# Shaping a nanobody interface against an XRE family regulator

The starting design is a 113-residue nanobody (VHH) with no reliably modelled position on its target, an XRE family transcriptional regulator from Haliangium ochraceum. All structures here are computed, as is every verdict on whether a substitution strengthens, weakens or preserves binding; nothing is measured.

Target, possibly one domain of the protein: MSRELATTIGNAVRDGRKAFGLTQEQAAERLDICVDYYGRVERGIAIPSVSMLRRLAVAFGLDGNVLLGLSDADLDTSA

Starting nanobody: QVQLQESGGGLVQAGGSLRLSCAASGNTYKIGVIGWYRQAPGKEREFVAAIFWDGGTNYADSVKGRFTISRDNAKNTVYLQMNSLKPEDTAVYYCASGSPRYWGQGTQVTVSS

Predicted structure:
């Protein structure tokens, strides 16, 4: 998994957490994971599994395209 | 797609109460979190409260102890009970979901002294 994708996922997760007013500790608690691991995901150091990525998306109401960094313009360009 | 409709706003004296409603329609079984936000004139939109898939809640510090968010999943409706209202709570209140990507049109709350 590229470092660009890990950073993209981390930024989307961080933005989702902040949109609902959560600290990293509160987000990690809600996901039942340790805060150190959660923080590494936000920083793009840890790449979540597909299952964990789904849990992150549900927790913060994230679109899968946002998590992968795909916009309408990016999809048109990338295709 | 999700459509959100706010209601329950109005004019109230300081110390009073209002209950806002956010009715969700469309593909609502995929909504894991709904939040309330507010925007006063000349200010940026700010987070107020959220309710999550597990029934957990989060509140901005400025409203803790005065506001209560709740959800009725059978009606696809989220409520914001606002007690002990202050003039600084005056704003347009929006409900939102999905990143948040889906926004309601807003409902005005005005708290007079």
């Amino acid at each position: 998994m590229s470092r660009e994708l890990a950073t993209t996922i981390g930024n989307a997760v961080r933005d989702g957490r902040k949109a609902f007013g959560l600290t990293q500790e509160q987000a990690a608690e809600r996901l039942d994971i340790c805060v150190d691991y959660y923080g590494r995901v936000e920083r793009g150091i840890a790449i979540p599994s597909v299952s964990m990525l789904r849990r992150l998306a549900v927790a913060f109401g994230l679109d899968g395209n946002v998590l992968l960094g795909l916009s309408d313009a990016d999809l048109d360009t990338s295709a | 797609q999700v459509q959100l409709q706010e209601s329950g706003g109005g004019l109230v004296q300081a110390g009073g109460s209002l209950r806002l409603s956010c009715a969700a329609s469309g593909n609502t079984y995929k909504i894991g979190v709904i939040g309330w936000y507010r925007q006063a004139p000349g200010k940026e939109r700010e987070f107020v409260a959220a309710i999550f898939w597990d029934g957990g809640t989060n509140y901005a510090d400025s409203v803790k102890g005065r506001f209560t968010i709740s959800r009725d999943n059978a009606k696809n409706t989220v409520y914001l009970q606002m007690n002990s209202l202050k003039p600084e709570d005056t704003a347009v209140y929006y409900c939102a979901s999905g990143s948040p990507r889906y926004w309601g049109q807003g409902t005005q709350v005005t708290v007079s002294s």

Residues are numbered sequentially along each chain, without an antibody numbering scheme. Each variant is made from the best design so far, called the reference, and compared with it.

## CDR2 and the neighbouring loops

The first variant combines F52→Y, W53→I and T57→Y in the binder's CDR2, and predicted affinity falls. The substitutions add a hydroxyl at 52, remove the large indole at 53 and introduce a ring at 57. Neither design can be placed reliably on the target, so contacts cannot explain the decline.

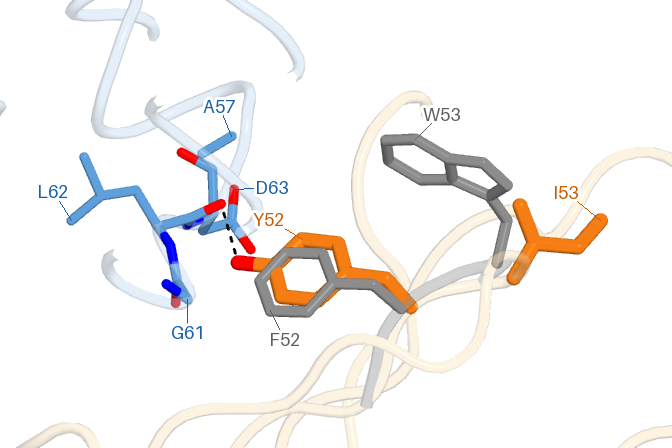
F52→Y and W53→I near target A57, G61, L62 and D63, with the old binder laid onto the new pose, old side chains in gray, new ones in orange and target residues in blue. Only one of the repeated predictions is pictured each time, with dashes for its possible hydrogen bonds; the text goes by what most predictions agree on, which may be fewer bonds.

Pairing G35→F in CDR1 with S99→L in CDR3 is predicted to be deleterious. Small residues give way to bulky hydrophobic ones, which generally need a matching hollow to be useful, and the binder's position stays uncertain.

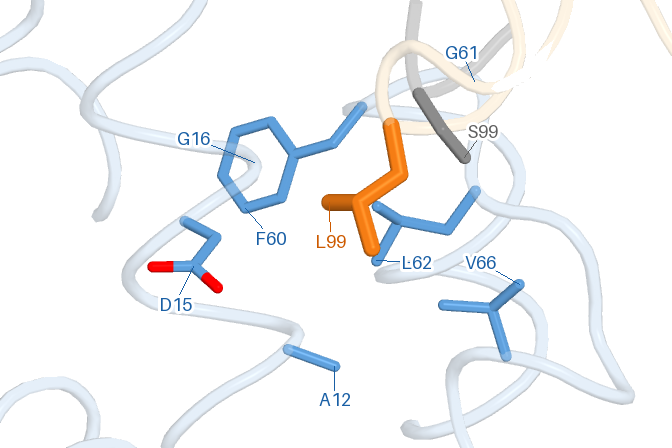
S99→L with target A12, D15, G16, F60, G61, L62 and V66.

With F52→D and N58→Q, both in CDR2, the nanobody is expected to be a weaker binder. An aromatic ring becomes a short carboxylate, and an amide side chain grows by one carbon. No dependable binding mode emerges.

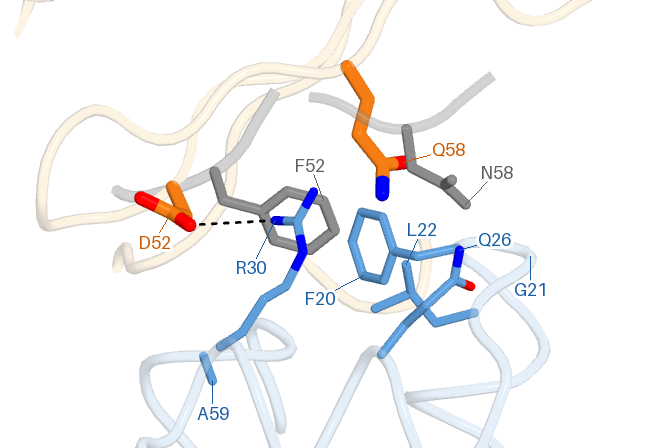
F52→D and N58→Q beside target F20, G21, L22, Q26, R30 and A59.

F52→E together with D54→G decreases predicted affinity. In effect, the negative charge moves from 54 to 52, while the loop loses a ring and gains a flexible glycine. The complex remains too uncertain to show which change matters.

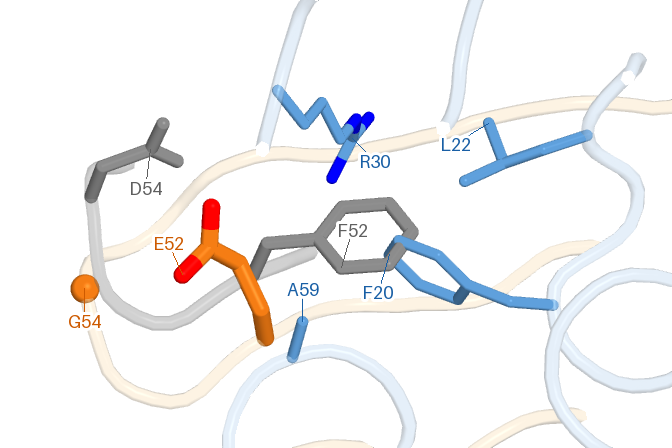
F52→E and D54→G near target F20, L22, R30 and A59.

The combination of V33→I in CDR1 and N58→A in CDR2 is computed to be unfavorable. Isoleucine adds a little hydrophobic bulk, and alanine removes an amide capable of hydrogen bonding. Again there is no trustworthy interface to interpret.

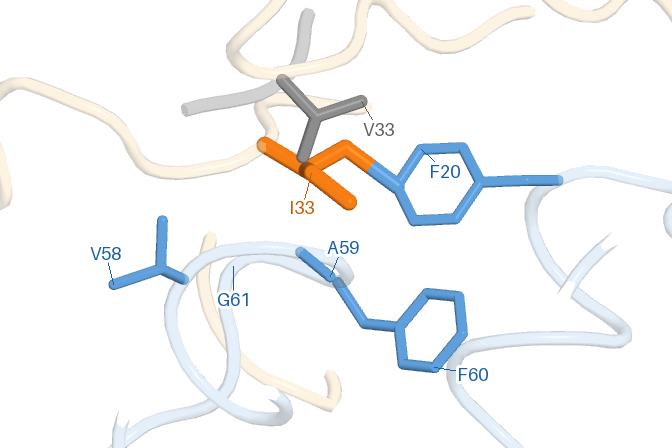
V33→I with target F20, V58, A59, F60 and G61.

When A50→I is made alone in CDR2, predicted affinity falls. The cost belongs to this larger, branched side chain, at least in the starting background, but its structural cause is unknown because the pose is still unresolved.

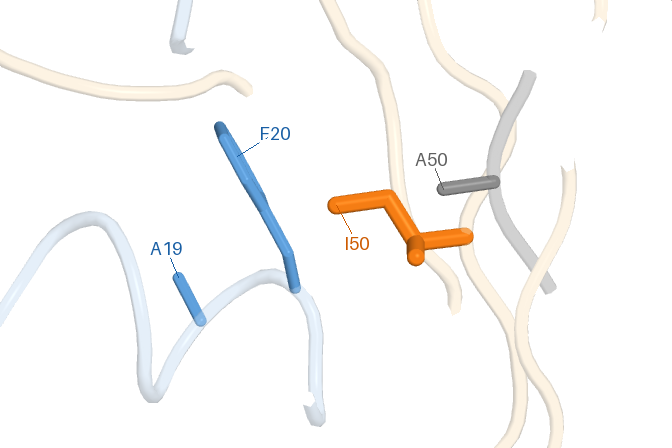
A50→I beside target A19 and F20.

F52→L with N58→D is predicted to be deleterious. Leucine keeps position 52 hydrophobic without a flat ring, and aspartate keeps the shape of asparagine while adding a charge. The binder finds no clear placement, and the starting design remains the reference.

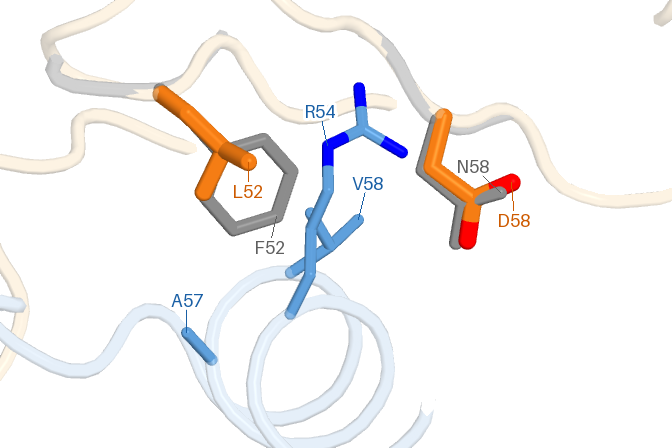
F52→L and N58→D near target R54, A57 and V58, with the old binder laid onto the new pose.

With W53→R in CDR2 and R101→T in CDR3, predicted affinity rises. The binder now has a well-defined pose, in which its R53 lies against V58 on a target helix and its T101 makes no persistent contact. Arginine can rest its aliphatic stem on a hydrophobic residue while its charged tip stays in water, which may suit this spot. The two effects are not separated here, and both substitutions enter the new reference.

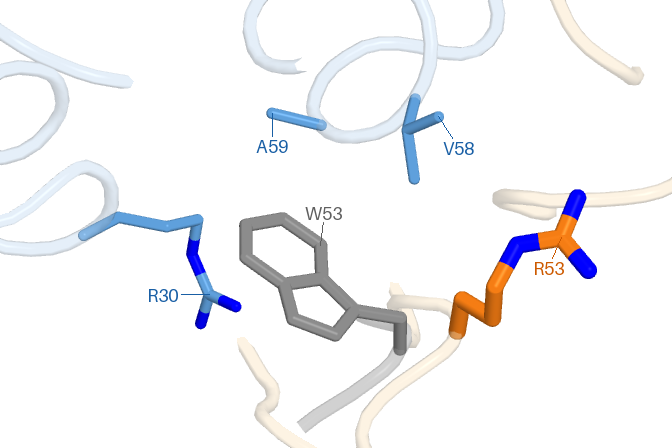
W53→R with target R30, V58 and A59.

## Around target F20 and the G61–V66 segment

The next variant carries A50→M and G56→D in CDR2, and predicted affinity falls sharply. In the reference, binder A50 sits against target F20 and binder G56 just grazes target R30. After the substitutions, the complex can no longer be modelled with confidence. Methionine may be too long for the space beside F20, or the loop may need the flexibility of glycine. Placing an acid near a target arginine is evidently no guarantee of a gain.

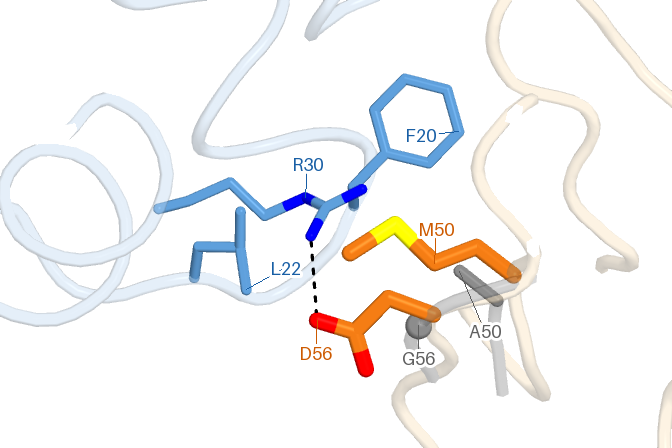
A50→M and G56→D near target F20, L22 and R30.

K30→L, A50→I and S99→A, one in each CDR, are together computed to be favorable. Binder K30 has no lasting partner, whereas L30 lies against target D63. I50 keeps the contact with target F20. At 99, a backbone hydrogen bond to target G61 gives way to packing against target V66.

The effects spread: binder Y29 now rests on target A57 and G61 and hydrogen bonds to the backbone of L62, while binder V33 loses touch with target F20. A closer fit of CDR1 plausibly explains the gain, though no single substitution can claim it. All three are carried forward, including A50→I, which is unfavorable by itself in the starting design.

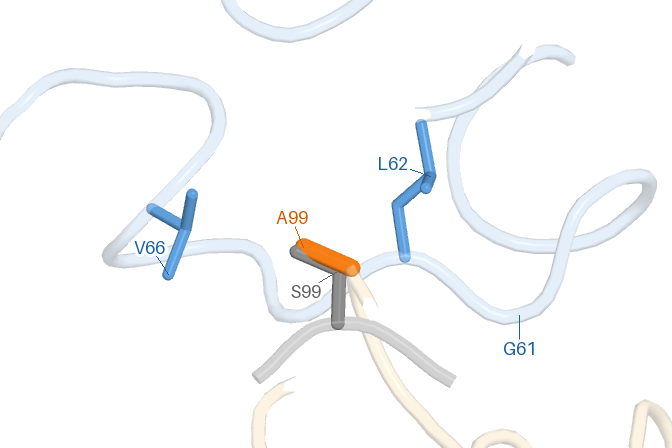
S99→A beside target G61, L62 and V66.

T101→R, which restores the original CDR3 residue, is predicted to be neutral. Threonine only brushes target D63 and V66, while arginine forms a salt bridge with D63 and leans on V66. Meanwhile, binder Y29 loses its packing on target G61, binder G98 its backbone hydrogen bond to that glycine, and binder A99 its contact with target V66. The gains and losses appear to cancel, and the reference keeps T101. The result also hints that W53→R mattered more in the earlier pair, although the background has since changed.

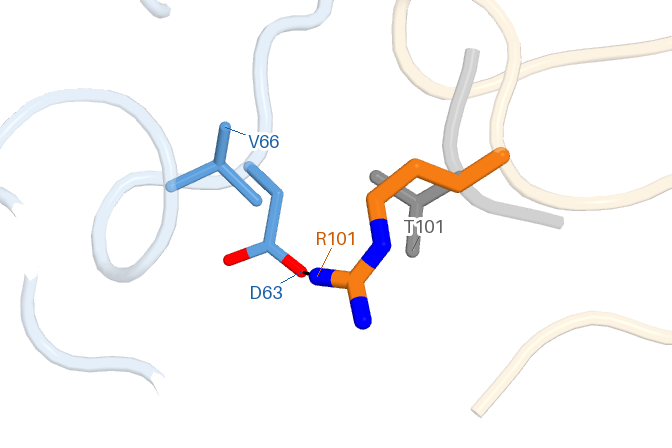
T101→R with target D63 and V66.

G32→H in CDR1 increases predicted affinity. Neither residue holds a steady contact with the target, so the effect seems indirect. Nearby, binder L30 gains packing against target G61 and L62, while binder R53 loses a hydrogen bond to the backbone of target V58. Replacing glycine restricts a backbone and may hold CDR1 in a more suitable shape. H32 joins the reference.

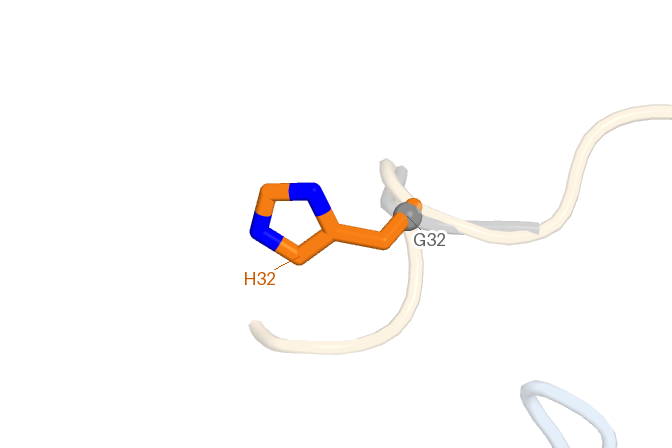
G32→H, with no target residue close enough to be drawn.

With I50→V in CDR2 and P100→G in CDR3, the nanobody is expected to be a stronger binder. The smaller valine still meets target F20, and glycine gives up proline's marginal contact with target A19. Binder V33 and A99 now also close around F20, although binder Y29 no longer reaches target V58. Trimming position 50, loosening CDR3, or both may let small hydrophobic side chains fit around the target's ring. This variant becomes the reference.

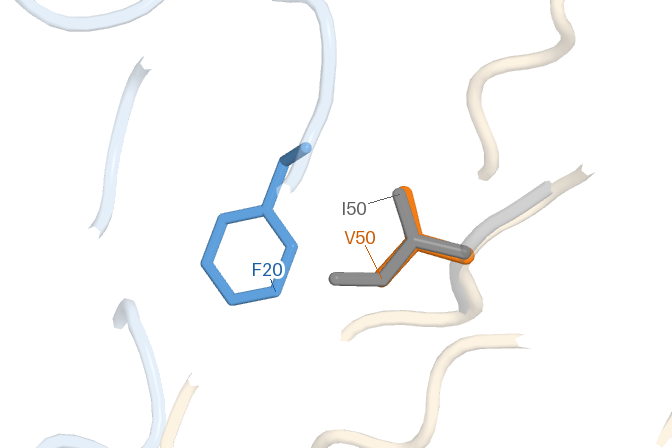
I50→V next to target F20.

## Target R30 and the surface facing CDR1

D54→Y in CDR2 is computed to be unfavorable. The aspartate forms a salt bridge with target R30, whereas tyrosine finds no stable partner. A new hydrogen bond from the backbone of binder T57 to R30 apparently does not make up for the lost charge pairing, and D54 is retained.

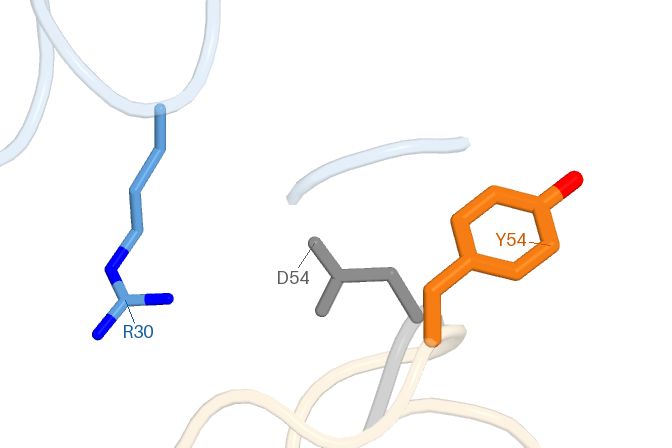
D54→Y beside target R30.

With Y29→W in CDR1, predicted affinity decreases. Tyrosine lays its ring on target A57, G61 and L62 and hydrogen bonds to the backbone of L62 and G64. Tryptophan keeps that packing and extends it to target D63, but the hydrogen bonds disappear, as does the contact of binder R53 with target V58. The likely lesson is that this stretch of exposed backbone rewards a well-placed hydroxyl more than a larger ring. Y29 stays.

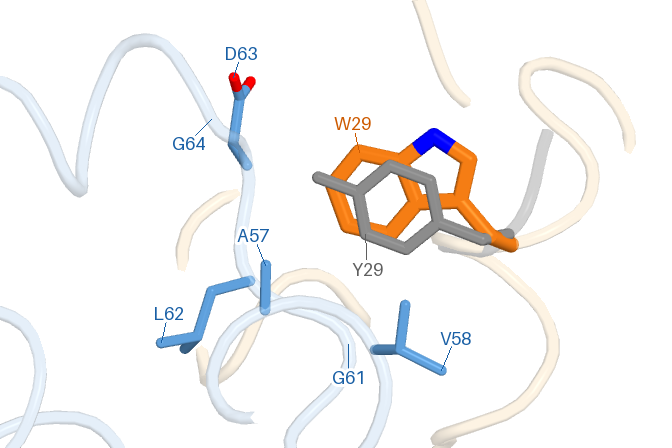
Y29→W among target A57, V58, G61, L62, D63 and G64.

G56→W in CDR2 with T101→Y in CDR3 is predicted to be strongly deleterious. Both positions go from glancing contact to real packing: W56 on target R30, and Y101 on target L62, D63 and V66. Binder H32 also reaches target G61, and binder A99 reaches target G16.

CDR1, however, is rearranged. Its Y29 trades packing on target A57 for a hydrogen bond to that residue's backbone and loses its bond to target G64, while its L30 comes away from target L62. The new rings may displace better interactions, or losing G56 may strain CDR2. Added contact need not mean a better fit, and neither substitution is kept.

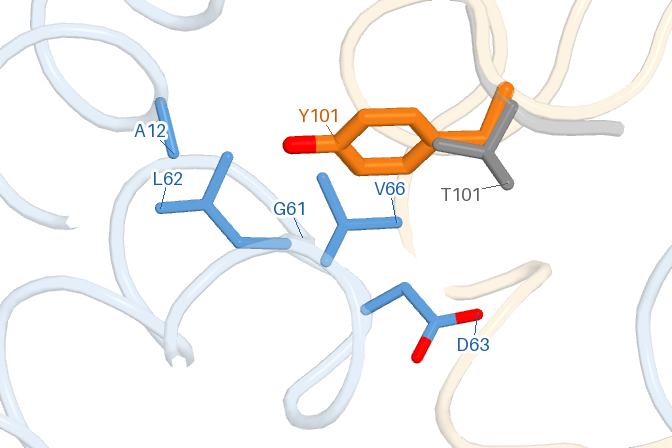
T101→Y with target A12, G61, L62, D63 and V66.

A variant with L30→F in CDR1 and N58→D in CDR2 is expected to be a much weaker binder. In the reference, L30 rests against target L62 and D63, while N58 hydrogen bonds to the backbone of target F20 and G21 and touches L22. The variant has no reliable pose and is set aside. Aspartate lacks the amide that lets asparagine donate hydrogen bonds to backbone carbonyls, and phenylalanine may crowd the target loop; either could be responsible.

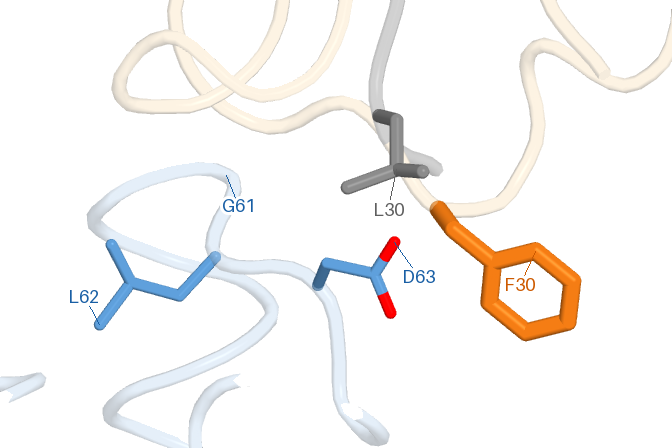
L30→F near target G61, L62 and D63, with the variant laid onto the earlier design's pose.

When Y29→S in CDR1 is combined with V50→A in CDR2, predicted affinity falls steeply. Alanine still touches target F20, but serine keeps none of tyrosine's packing or hydrogen bonds. Binder L30 also loses target L62 and D63, and binder V33 loses target G61. The damage centres on CDR1, which points toward position 29 without isolating it. The reference is unchanged.

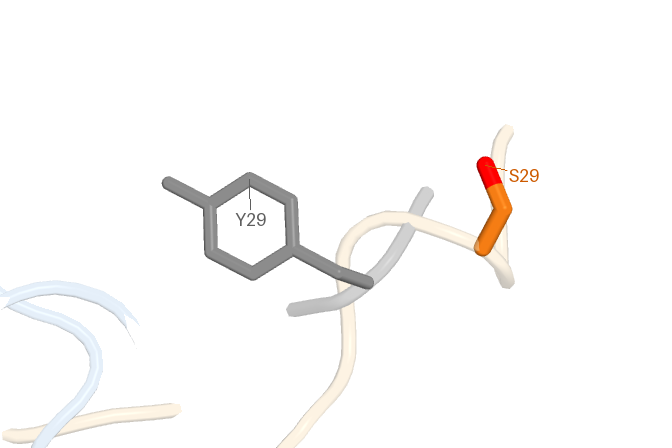
Y29→S in the paired variant, with the old binder laid onto the new pose and no target residue close enough to be drawn.

Y29→S on its own is computed to be highly unfavorable. With V50 in place, serine again fails to engage the target, and binder L30 and V33 lose the same contacts. This substitution is therefore sufficient for a large predicted loss, although that does not show V50→A to be harmless. Serine has a hydroxyl but lacks the reach and flat surface of tyrosine, which seems to anchor its CDR1 neighbours too.

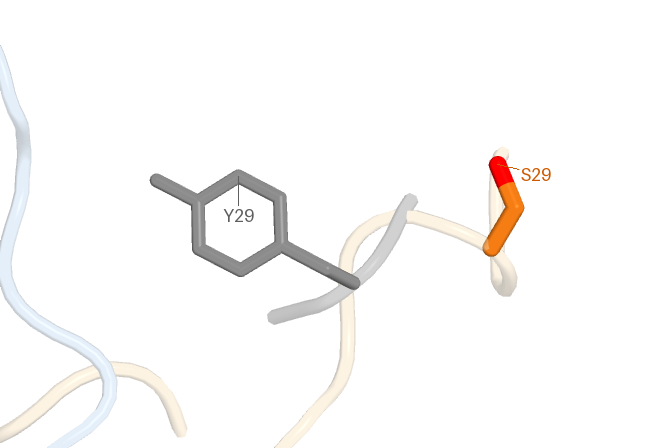
Y29→S alone, with the old binder laid onto the new pose and no target residue near enough to appear.

## The interface as a whole

The best design is the reference established by I50→V and P100→G. Relative to the start it carries K30→L, G32→H, A50→V, W53→R, S99→A, P100→G and R101→T. Its interface is modelled with confidence, and it is expected to be a far stronger binder than the starting nanobody.

Its sequence is: QVQLQESGGGLVQAGGSLRLSCAASGNTYLIHVIGWYRQAPGKEREFVAVIFRDGGTNYADSVKGRFTISRDNAKNTVYLQMNSLKPEDTAVYYCASGAGTYWGQGTQVTVSS

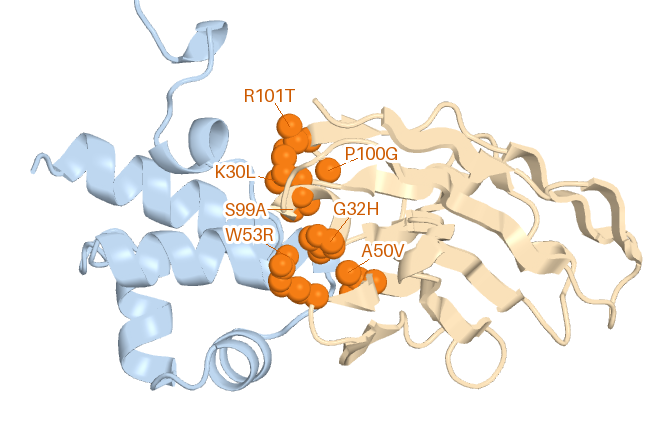
The whole final complex, with the target in pale blue, the binder in pale orange and the side chains that differ from the start as orange spheres.

Along the target's A57–G64 stretch, the predictions favor a binder that combines packing with hydrogen bonds to the backbone. The clearest preference is for tyrosine at binder position 29, where tryptophan is worse and serine far worse. Leucine at 30 covers target L62 and D63, and histidine at 32 seems to help indirectly. From CDR3, G98 pairs its backbone with target G61, and Y102 hydrogen bonds to target D63.

Around target F20, the favored design offers a hydrophobic cradle of small side chains at V33, V50 and A99 and aromatic ones at F47 and F52. Polar groups line its edge, with binder N58 bonding to the backbone of target F20 and G21, and framework Y37 to that of target A19. Nearby, the predictions favor aspartate at binder 54 opposite target R30, and arginine at 53 against target V58. Support for L30, V33, V50, F52, R53, N58 and A99 comes from combined substitutions and modelled contacts, so it is less direct.

The predictions argue against giving up the Y29 hydrogen bonds or the D54 salt bridge. With less certainty, they also disfavor replacing F52, N58 or G56, placing a long side chain at 50, or adding rings at 30 and 101. Overall, they favor side chains that fit closely around target F20 while leaving CDR1 seated on the target's backbone.